The target is a polymerase beta nucleotidyltransferase domain-containing protein from Bacteria.

Target sequence, numbered sequentially: MEPLDQAIEVIETALGTDRIRVERIILFGSRARGEEHSDSDWDLYVLVDRDLPFSHKRRLITLIKRELARRRIPNDVIIASLTRFEQFKDHPSHLAHAIAEEGIPVR

Starting nanobody sequence, also numbered sequentially: QVQLVETGGGLVQPGGSLRLSCTASGFDFSSSIMTWYRQAPGKQRELVAVIFTDPSNTNYTDSVRGRFTISRDNTKNMVYLQMNSLKPEDTAVYYCNVKRPTSWGQGTQVTVSS

The predicted pose of the binder on its target:
Amino acid sequence: MEPLDQAIEVIETALGTDRIRVERIILFGSRARGEEHSDSDWDLYVLVDRDLPFSHKRRLITLIKRELARRRIPNDVIIASLTRFEQFKDHPSHLAHAIAEEGIPVR
Amino acid sequence: QVQLVETGGGLVQPGGSLRLSCTASGFDFSSSIMTWYRQAPGKQRELVAVIFTDPSNTNYTDSVRGRFTISRDNTKNMVYLQMNSLKPEDTAVYYCNVKRPTSWGQGTQVTVSS
């Protein structure tokens, strides 16, 4: 199974246990720009159905990163609400803008 | 062929305990995420607990957190669900599941009733 498919499975499982719906997953960074090498991170922007407190996001990201590290899948995972992404995607200094411009939907 | 067989269900009084077991075969168990689901009568199947390939890496739905413990034994290809402080709301058929390749067991009935 390809690293991207494994990462998606891990993300959806972790969030699904907390009954958080994954609306979209967007690949960004060097792999989205075609500038990657074999050990480049899988940079994944995970859009969910609600705002989550920072501590809740940190716990979920910890579960995800622990599993991906064991699988030796280098990664950076960001969780944000779809509503906030839509609000800020046209603001040039916001990360959501970069994701909207060069990100590739993978889920 | 992938096979998942759940055992350990039964009738128990509120506050009681049960331990469910899932015997797995036909796939690379130690490299697989394993989950327990349950389905109560008239309800959709819901995720209860997950154990990742690191056995210390687990997560639970809020209604069972602190009462249920998922574990695995990679030498025996077994997944367990220790269920303590059982409530009538825990009454359901419990299923063991693997996503890659997707497979379900036939389930084991847990009934919590006085």

Everything reported here, structures and outcomes alike, is computed by a structural model and not measured; the effects are likely, but remain unverified predictions.

The first mutant is F52L + R100E. In the starting design, Phe52 in CDR2 packs against the target's Ala14 and Glu67, while Arg100 in CDR3 lies against the target's Met1 and Glu9. F52L keeps a nonpolar side chain but removes the aromatic ring; R100E reverses a charge. The pair is strongly disfavored by the calculation, and the starting design stays the incumbent. The model no longer places either new residue with confidence. A likely contributor is the negative charge that Glu100 would bring towards the target's Glu9, though the two mutations are not separated.

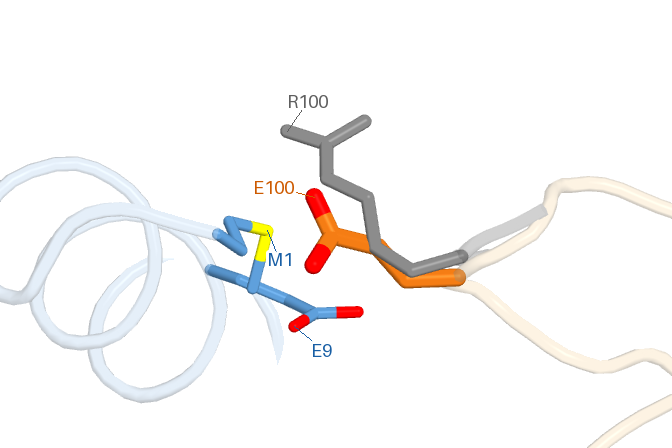
Close-up of R100E laid onto the earlier design's pose, with the old side chain in gray, the new one in orange and the target's Met1 and Glu9 in blue. Throughout, dashed lines are the polar contacts of just the one model drawn; some don't hold up in repeat predictions, and the text doesn't count them.

I33V + T35V changes two CDR1 residues. Ile33 packs on the target's Glu9 and Val10; Thr35 makes only marginal contact with the target's Thr13. Both replacements are valine, slightly smaller than isoleucine and less polar than threonine. The calculation strongly disfavors this mutant, so the incumbent is unchanged. Neither valine has a reliable predicted position at the interface. Such modest changes in size and polarity do not obviously account for so large a loss, and the contacts do not show which mutation matters more.

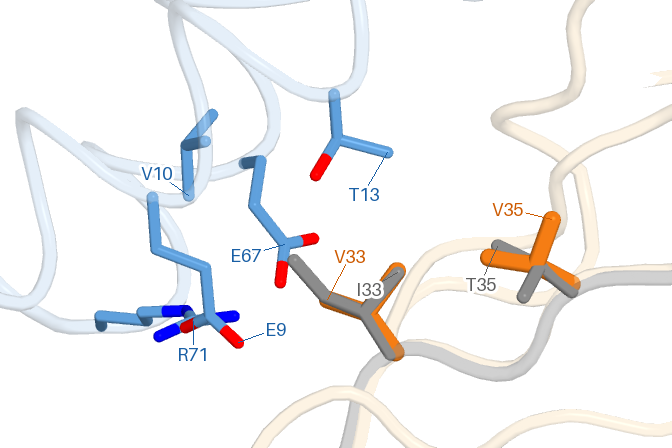
Close-up of I33V and T35V with the target's Glu9, Val10, Thr13, Glu67 and Arg71.

S31Q + K99N works at the edge of the interface. Ser31 in CDR1 only grazes the target's Arg71, and Lys99 in CDR3 only grazes the target's Glu9. One mutation lengthens a polar side chain; the other shortens a side chain and removes its positive charge. Together they are favored by the calculation, and the double mutant becomes the incumbent, carrying Gln31 and Asn99 forward. Yet Gln31 touches Arg71 as lightly as serine did, and Asn99 touches Glu9 as lightly as lysine did. The contacts therefore leave the gain unexplained, and it cannot be assigned to either mutation.

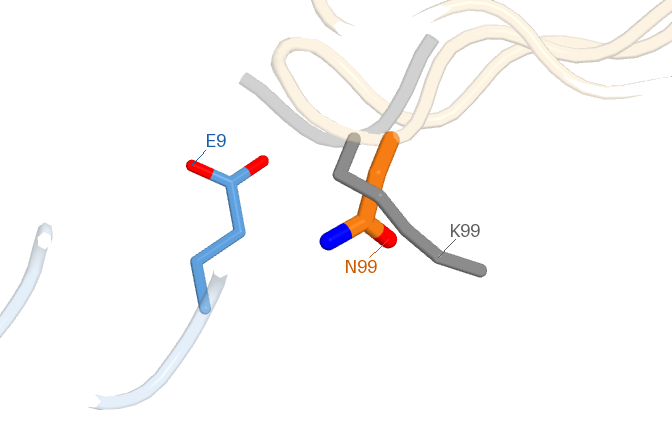
Close-up of K99N with the target's Glu9.

F52M returns to the CDR2 residue that packs on the target's Ala14 and Glu67, this time alone. Methionine is nonpolar like phenylalanine but has no aromatic ring. In this background the mutation is disfavored by the calculation, and Phe52 stays in the incumbent. Met52 still packs on both Ala14 and Glu67, so the listed contacts do not explain the loss.

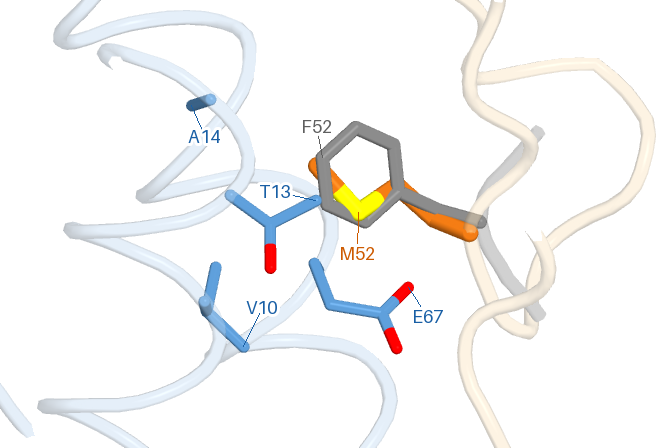
Close-up of F52M with the target's Val10, Thr13, Ala14 and Glu67.

N99V replaces the newly acquired Asn99, which lies at the margin of the target's Glu9, with a nonpolar, branched residue. The calculation neither favors nor disfavors the change to any clear degree, and the incumbent keeps Asn99. Val99 does make a fuller packing contact with Glu9. That this brings no visible benefit may reflect the limited value of setting a nonpolar side chain against a charged one.

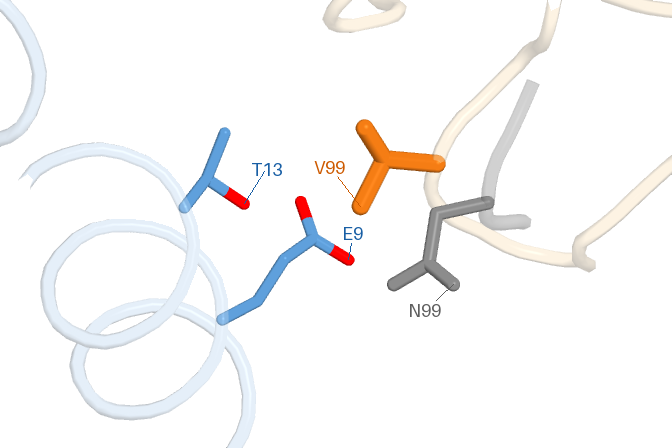
Close-up of N99V with the target's Glu9 and Thr13.

N59Y + R100Y places tyrosine at two sites. Asn59 in CDR2 packs on the target's Thr17 and Leu63, and its side chain hydrogen-bonds to the target's Asp18 and Arg59. Arg100 packs on the target's Met1 and Glu9 and, in this incumbent, forms a salt bridge with Glu9. The double mutant is strongly disfavored by the calculation and is not carried forward. Neither tyrosine settles into a confident predicted position. Tyr100 cannot replace arginine's positive charge beside Glu9, which may contribute, but the larger residue at position 59 could equally be responsible.

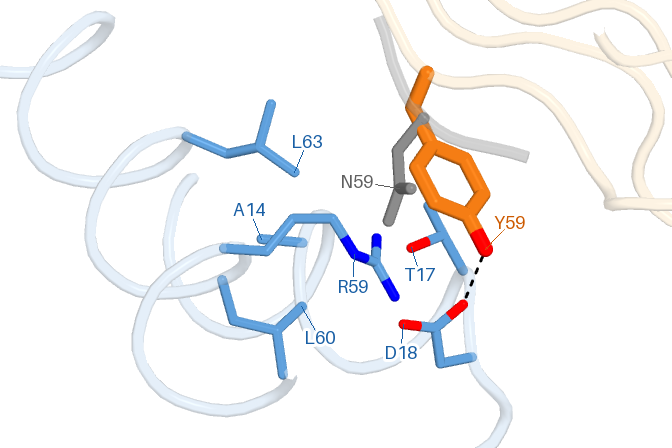
Close-up of N59Y with the target's Ala14, Thr17, Asp18, Arg59, Leu60 and Leu63.

N57L exchanges a polar CDR2 residue for a nonpolar one. The side chain of Asn57 hydrogen-bonds to the backbone of the target's Leu63 and packs on the target's Arg66. This mutation is favored by the calculation, and Leu57 enters the incumbent. It gives up the hydrogen bond but packs on Leu63, Arg66 and Glu67. Elsewhere, Phe52 gains contact with Val10, and Thr61 gains hydrogen bonds to both the backbone and the side chain of Asp18. In exchange, Leu47 and Val50 lose their packing on Thr17, and Asp54 loses a salt bridge with Arg66. The nonpolar match between Leu57 and the target's Leu63 is a plausible source of the gain.

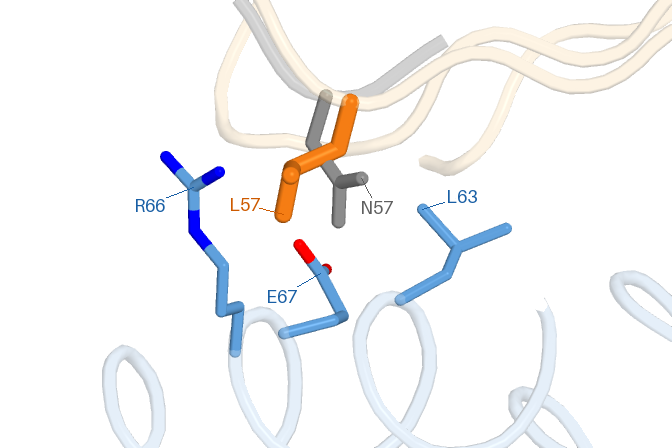
Close-up of N57L with the target's Leu63, Arg66 and Glu67.

I33K + T53D introduces a charge in CDR1 and another in CDR2. Ile33 now packs on the target's Glu9, Val10 and Thr13. Thr53 packs on the target's Glu67, reaches it with hydrogen bonds from both backbone and side chain, and also hydrogen-bonds to Arg70. The calculation strongly disfavors the double mutant, leaving the incumbent in place. No dependable placement emerges for Lys33 or Asp53. Asp53 would bring negative charge close to Glu67, a probable penalty, but the share due to Lys33 is unknown.

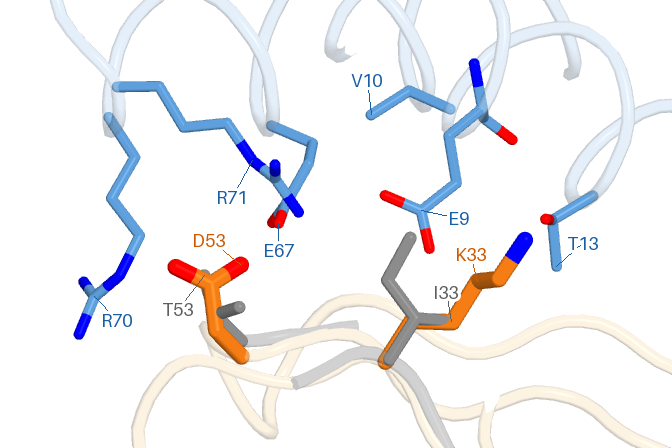
Close-up of I33K and T53D laid onto the earlier design's pose, with the target's Glu9, Val10, Thr13, Glu67, Arg70 and Arg71.

S56I makes a small polar CDR2 residue larger and nonpolar. Ser56 has only a slight contact with the target's Arg66. The mutant is disfavored by the calculation, and serine is retained. Ile56 touches Arg66 no more than serine did. The added nonpolar bulk finds no new partner on the target, which may be why it does not pay.

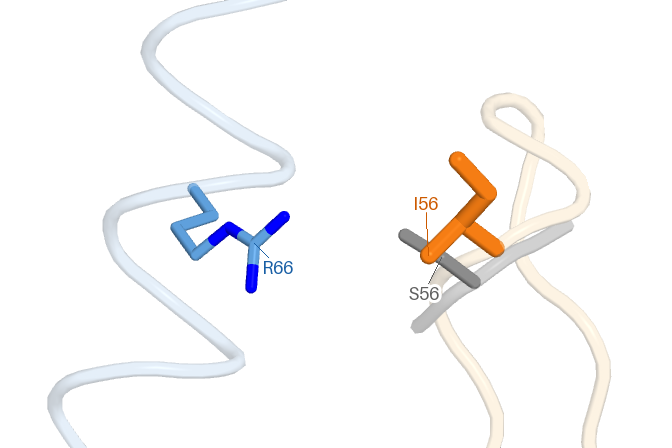
Close-up of S56I with the target's Arg66.

L57D puts a negative charge where Leu57 packs on the target's Leu63, Arg66 and Glu67. It is strongly disfavored by the calculation, so Leu57 remains. Asp57 still touches Leu63 and gains a salt bridge with Arg66, but its contact with Glu67 is gone. Around it, Ile33 exchanges Glu9 for Glu67, Leu47 exchanges Gly16 for Thr17, Val50 gains Thr17, and Phe52 loses Val10. The new salt bridge evidently does not compensate in the prediction; a charged group beside nonpolar Leu63 is a likely cost.

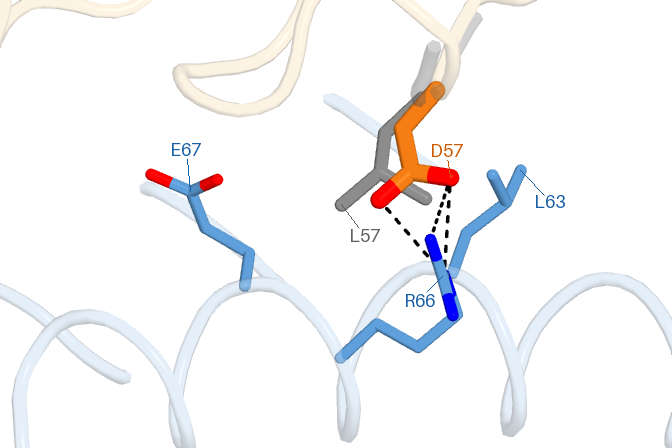
Close-up of L57D with the target's Leu63, Arg66 and Glu67.

L57Y tests a large aromatic residue at the same position, against the same three target residues. The calculation strongly disfavors it as well, and the incumbent keeps leucine. Tyr57 has no confidently predicted placement. Tyrosine is bulkier than leucine and carries a polar hydroxyl, so size or polarity may be at fault; the model does not tell them apart.

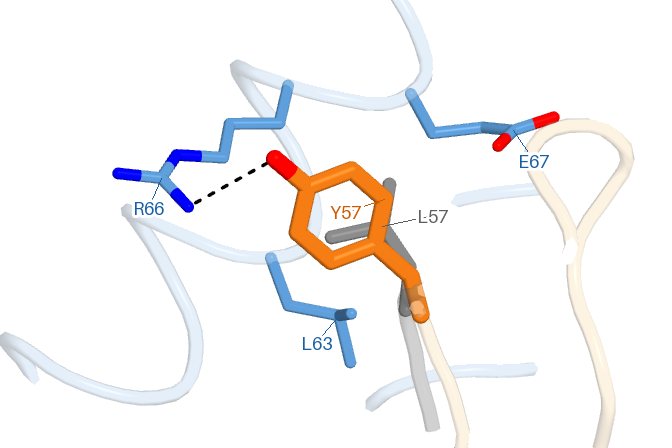
Close-up of L57Y with the target's Leu63, Arg66 and Glu67.

L57G goes the other way, removing the side chain that packs on Leu63, Arg66 and Glu67. This mutant too is strongly disfavored by the calculation and is dropped. Gly57 retains only a faint contact with Leu63. Leu47 and Val50 gain packing on Thr17, and Asn59 gains a hydrogen bond to Asp18, but Ile33 loses Val10, Leu47 loses Gly16, and Thr61 loses its hydrogen bond to the backbone of Asp18. The simplest inference is that the missing nonpolar side chain costs more than these gains return.

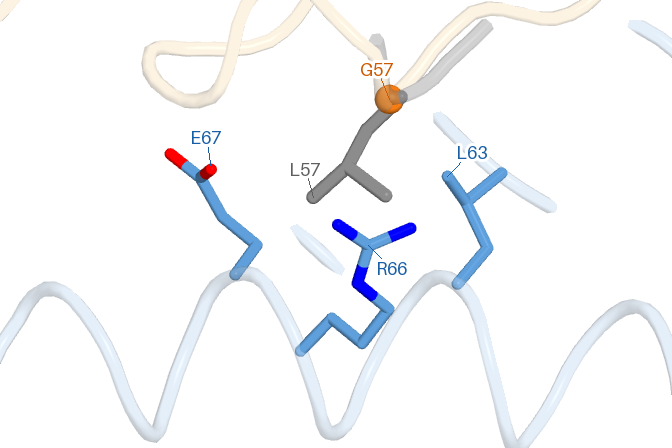
Close-up of L57G with the target's Leu63, Arg66 and Glu67.

D54W + R100F replaces two charged residues with aromatic ones. Asp54 in CDR2 packs on the target's Arg70. Arg100 packs on the target's Met1 and Glu9, although it also lies near the like-charged Arg107 of the target. The pair is strongly disfavored by the calculation, and both charged residues stay in the incumbent. Neither Trp54 nor Phe100 is placed with confidence. Both mutations discard a charge opposite to that of a neighboring target residue, Arg70 in one case and Glu9 in the other, which may explain the loss without showing which matters more.

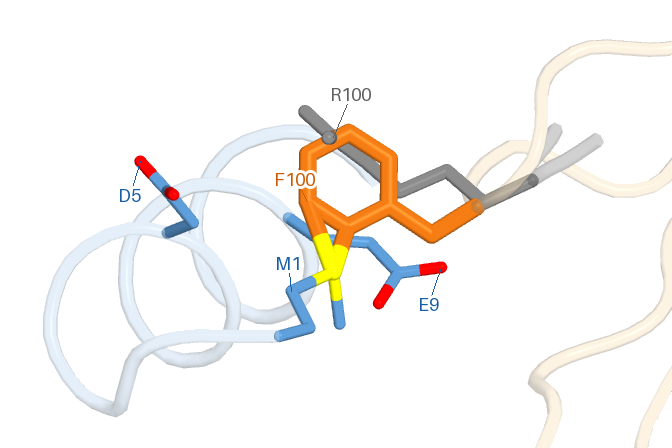
Close-up of R100F with the target's Met1, Asp5 and Glu9.

F52M + N59T brings methionine back to position 52, now beside Leu57 and together with a second CDR2 change. Phe52 packs on the target's Val10, Ala14 and Glu67. Asn59 packs on Thr17 and Leu63, and its side chain hydrogen-bonds to the backbone of Ala14 and to Arg59. The double mutant is favored by the calculation and becomes the incumbent. Met52 keeps all of phenylalanine's contacts and adds Leu63; Thr59 keeps only its packing on Leu63. The backbone of Arg45 gains a hydrogen bond to Arg19, and Leu47 gains packing on Thr17. Extra nonpolar contact with Leu63 may help offset the lost hydrogen bonds. F52M alone was disfavored in an earlier background, but N59T has not been tried alone, so the credit stays shared.

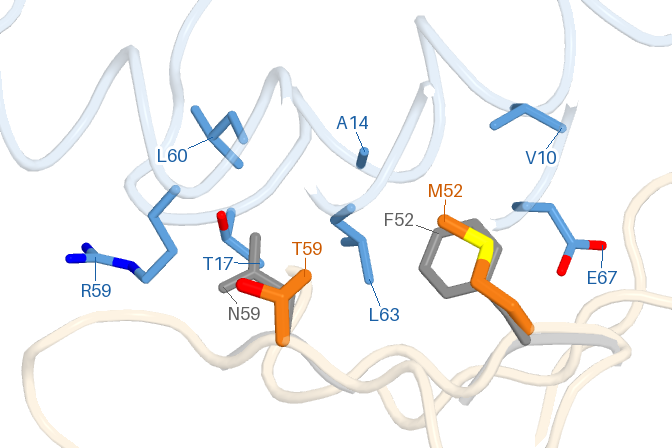
Close-up of F52M and N59T with the target's Val10, Ala14, Thr17, Arg59, Leu60, Leu63 and Glu67.

T35A + V50F trims a CDR1 residue and enlarges a CDR2 residue. Thr35 has marginal contact with the target's Thr13, and Val50 packs on the same Thr13. The calculation strongly disfavors the mutant, and the incumbent stands. Ala35 has no steady contact with the target, whereas Phe50 still packs on Thr13. The backbones of Gln44 and Arg45 lose their hydrogen bonds to Arg19, and Leu47 loses Gly16. The larger Phe50 may disturb its surroundings, but the contribution of T35A is not isolated.

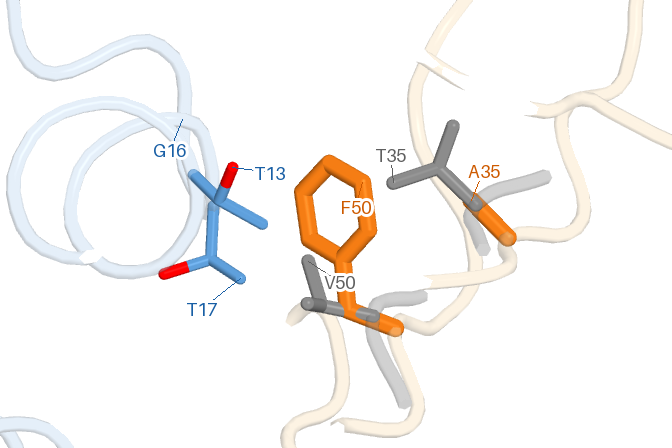
Close-up of V50F and T35A with the target's Thr13, Gly16 and Thr17.

V50L enlarges the same CDR2 residue more modestly and by itself, starting from valine's packing on Thr13. It is strongly disfavored by the calculation, and Val50 is kept. Leu50 holds Thr13 and adds Ala14, yet the backbone of Arg45 loses its hydrogen bond to Arg19, and Met52 loses both Val10 and Ala14. The likely reading is that even a slightly larger side chain here displaces better contacts nearby.

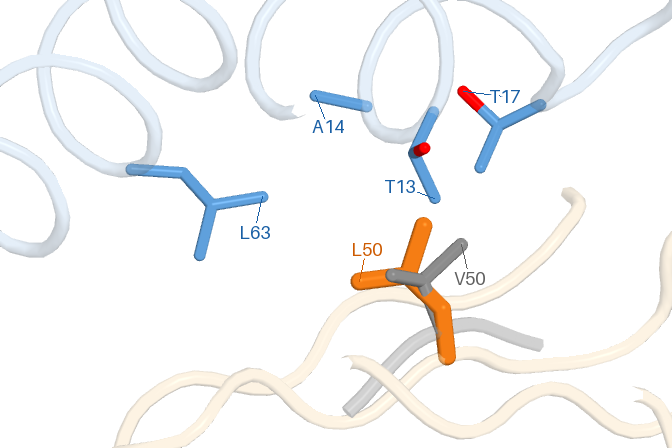
Close-up of V50L with the target's Thr13, Ala14, Thr17 and Leu63.

The best design overall is therefore the F52M + N59T mutant, which also carries S31Q, K99N and N57L. The calculation favors it by a large margin over the starting nanobody.

Final nanobody sequence: QVQLVETGGGLVQPGGSLRLSCTASGFDFSQSIMTWYRQAPGKQRELVAVIMTDPSLTTYTDSVRGRFTISRDNTKNMVYLQMNSLKPEDTAVYYCNVNRPTSWGQGTQVTVSS

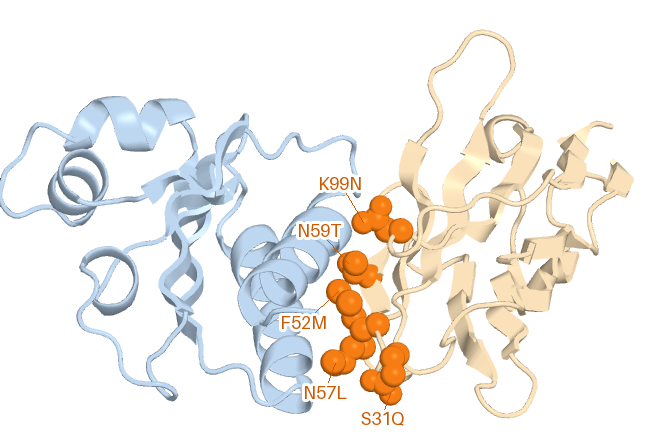
The whole final complex, with the target in pale blue, the binder in pale orange and the side chains that differ from the start shown as orange spheres.

The predictions favor a binder whose CDR2 presents compact, mostly nonpolar side chains to the target's Val10, Thr13, Ala14 and Leu63. Position 57 gives the clearest lesson: leucine is preferred to asparagine, and aspartate, glycine and tyrosine are each strongly disfavored alone. A medium-sized nonpolar residue is the best supported choice. Position 50 calls for valine, since leucine alone is strongly disfavored and phenylalanine fails in a pair. At position 52, methionine is supported only in combination with Thr59 and in the presence of Leu57.

Charge needs matching around this core. Arg100 suits the neighborhood of the target's Glu9; glutamate, tyrosine and phenylalanine all fare badly there, though always alongside another mutation. Asp54, which forms a salt bridge with Arg70 in the final model, and Thr53, which hydrogen-bonds to Glu67, are also best kept, with the same reservation. So is Ile33, whose valine and lysine replacements were likewise tested only in pairs. At the edge, Ser56 is preferred to isoleucine, while Gln31 and Asn99 are supported as a pair without a clear contact-based reason.

The framework also contributes to the predicted interface: the backbones of Gln44 and Arg45 hydrogen-bond to Arg19, Leu47 packs on Gly16 and Thr17, and Thr61 hydrogen-bonds to Asp18. These residues were not mutated, so their individual importance is open. What the predictions advise against is extra bulk at position 50, polarity or charge at position 57, and any assumption that one new contact or salt bridge will repay the loss of a well-packed side chain.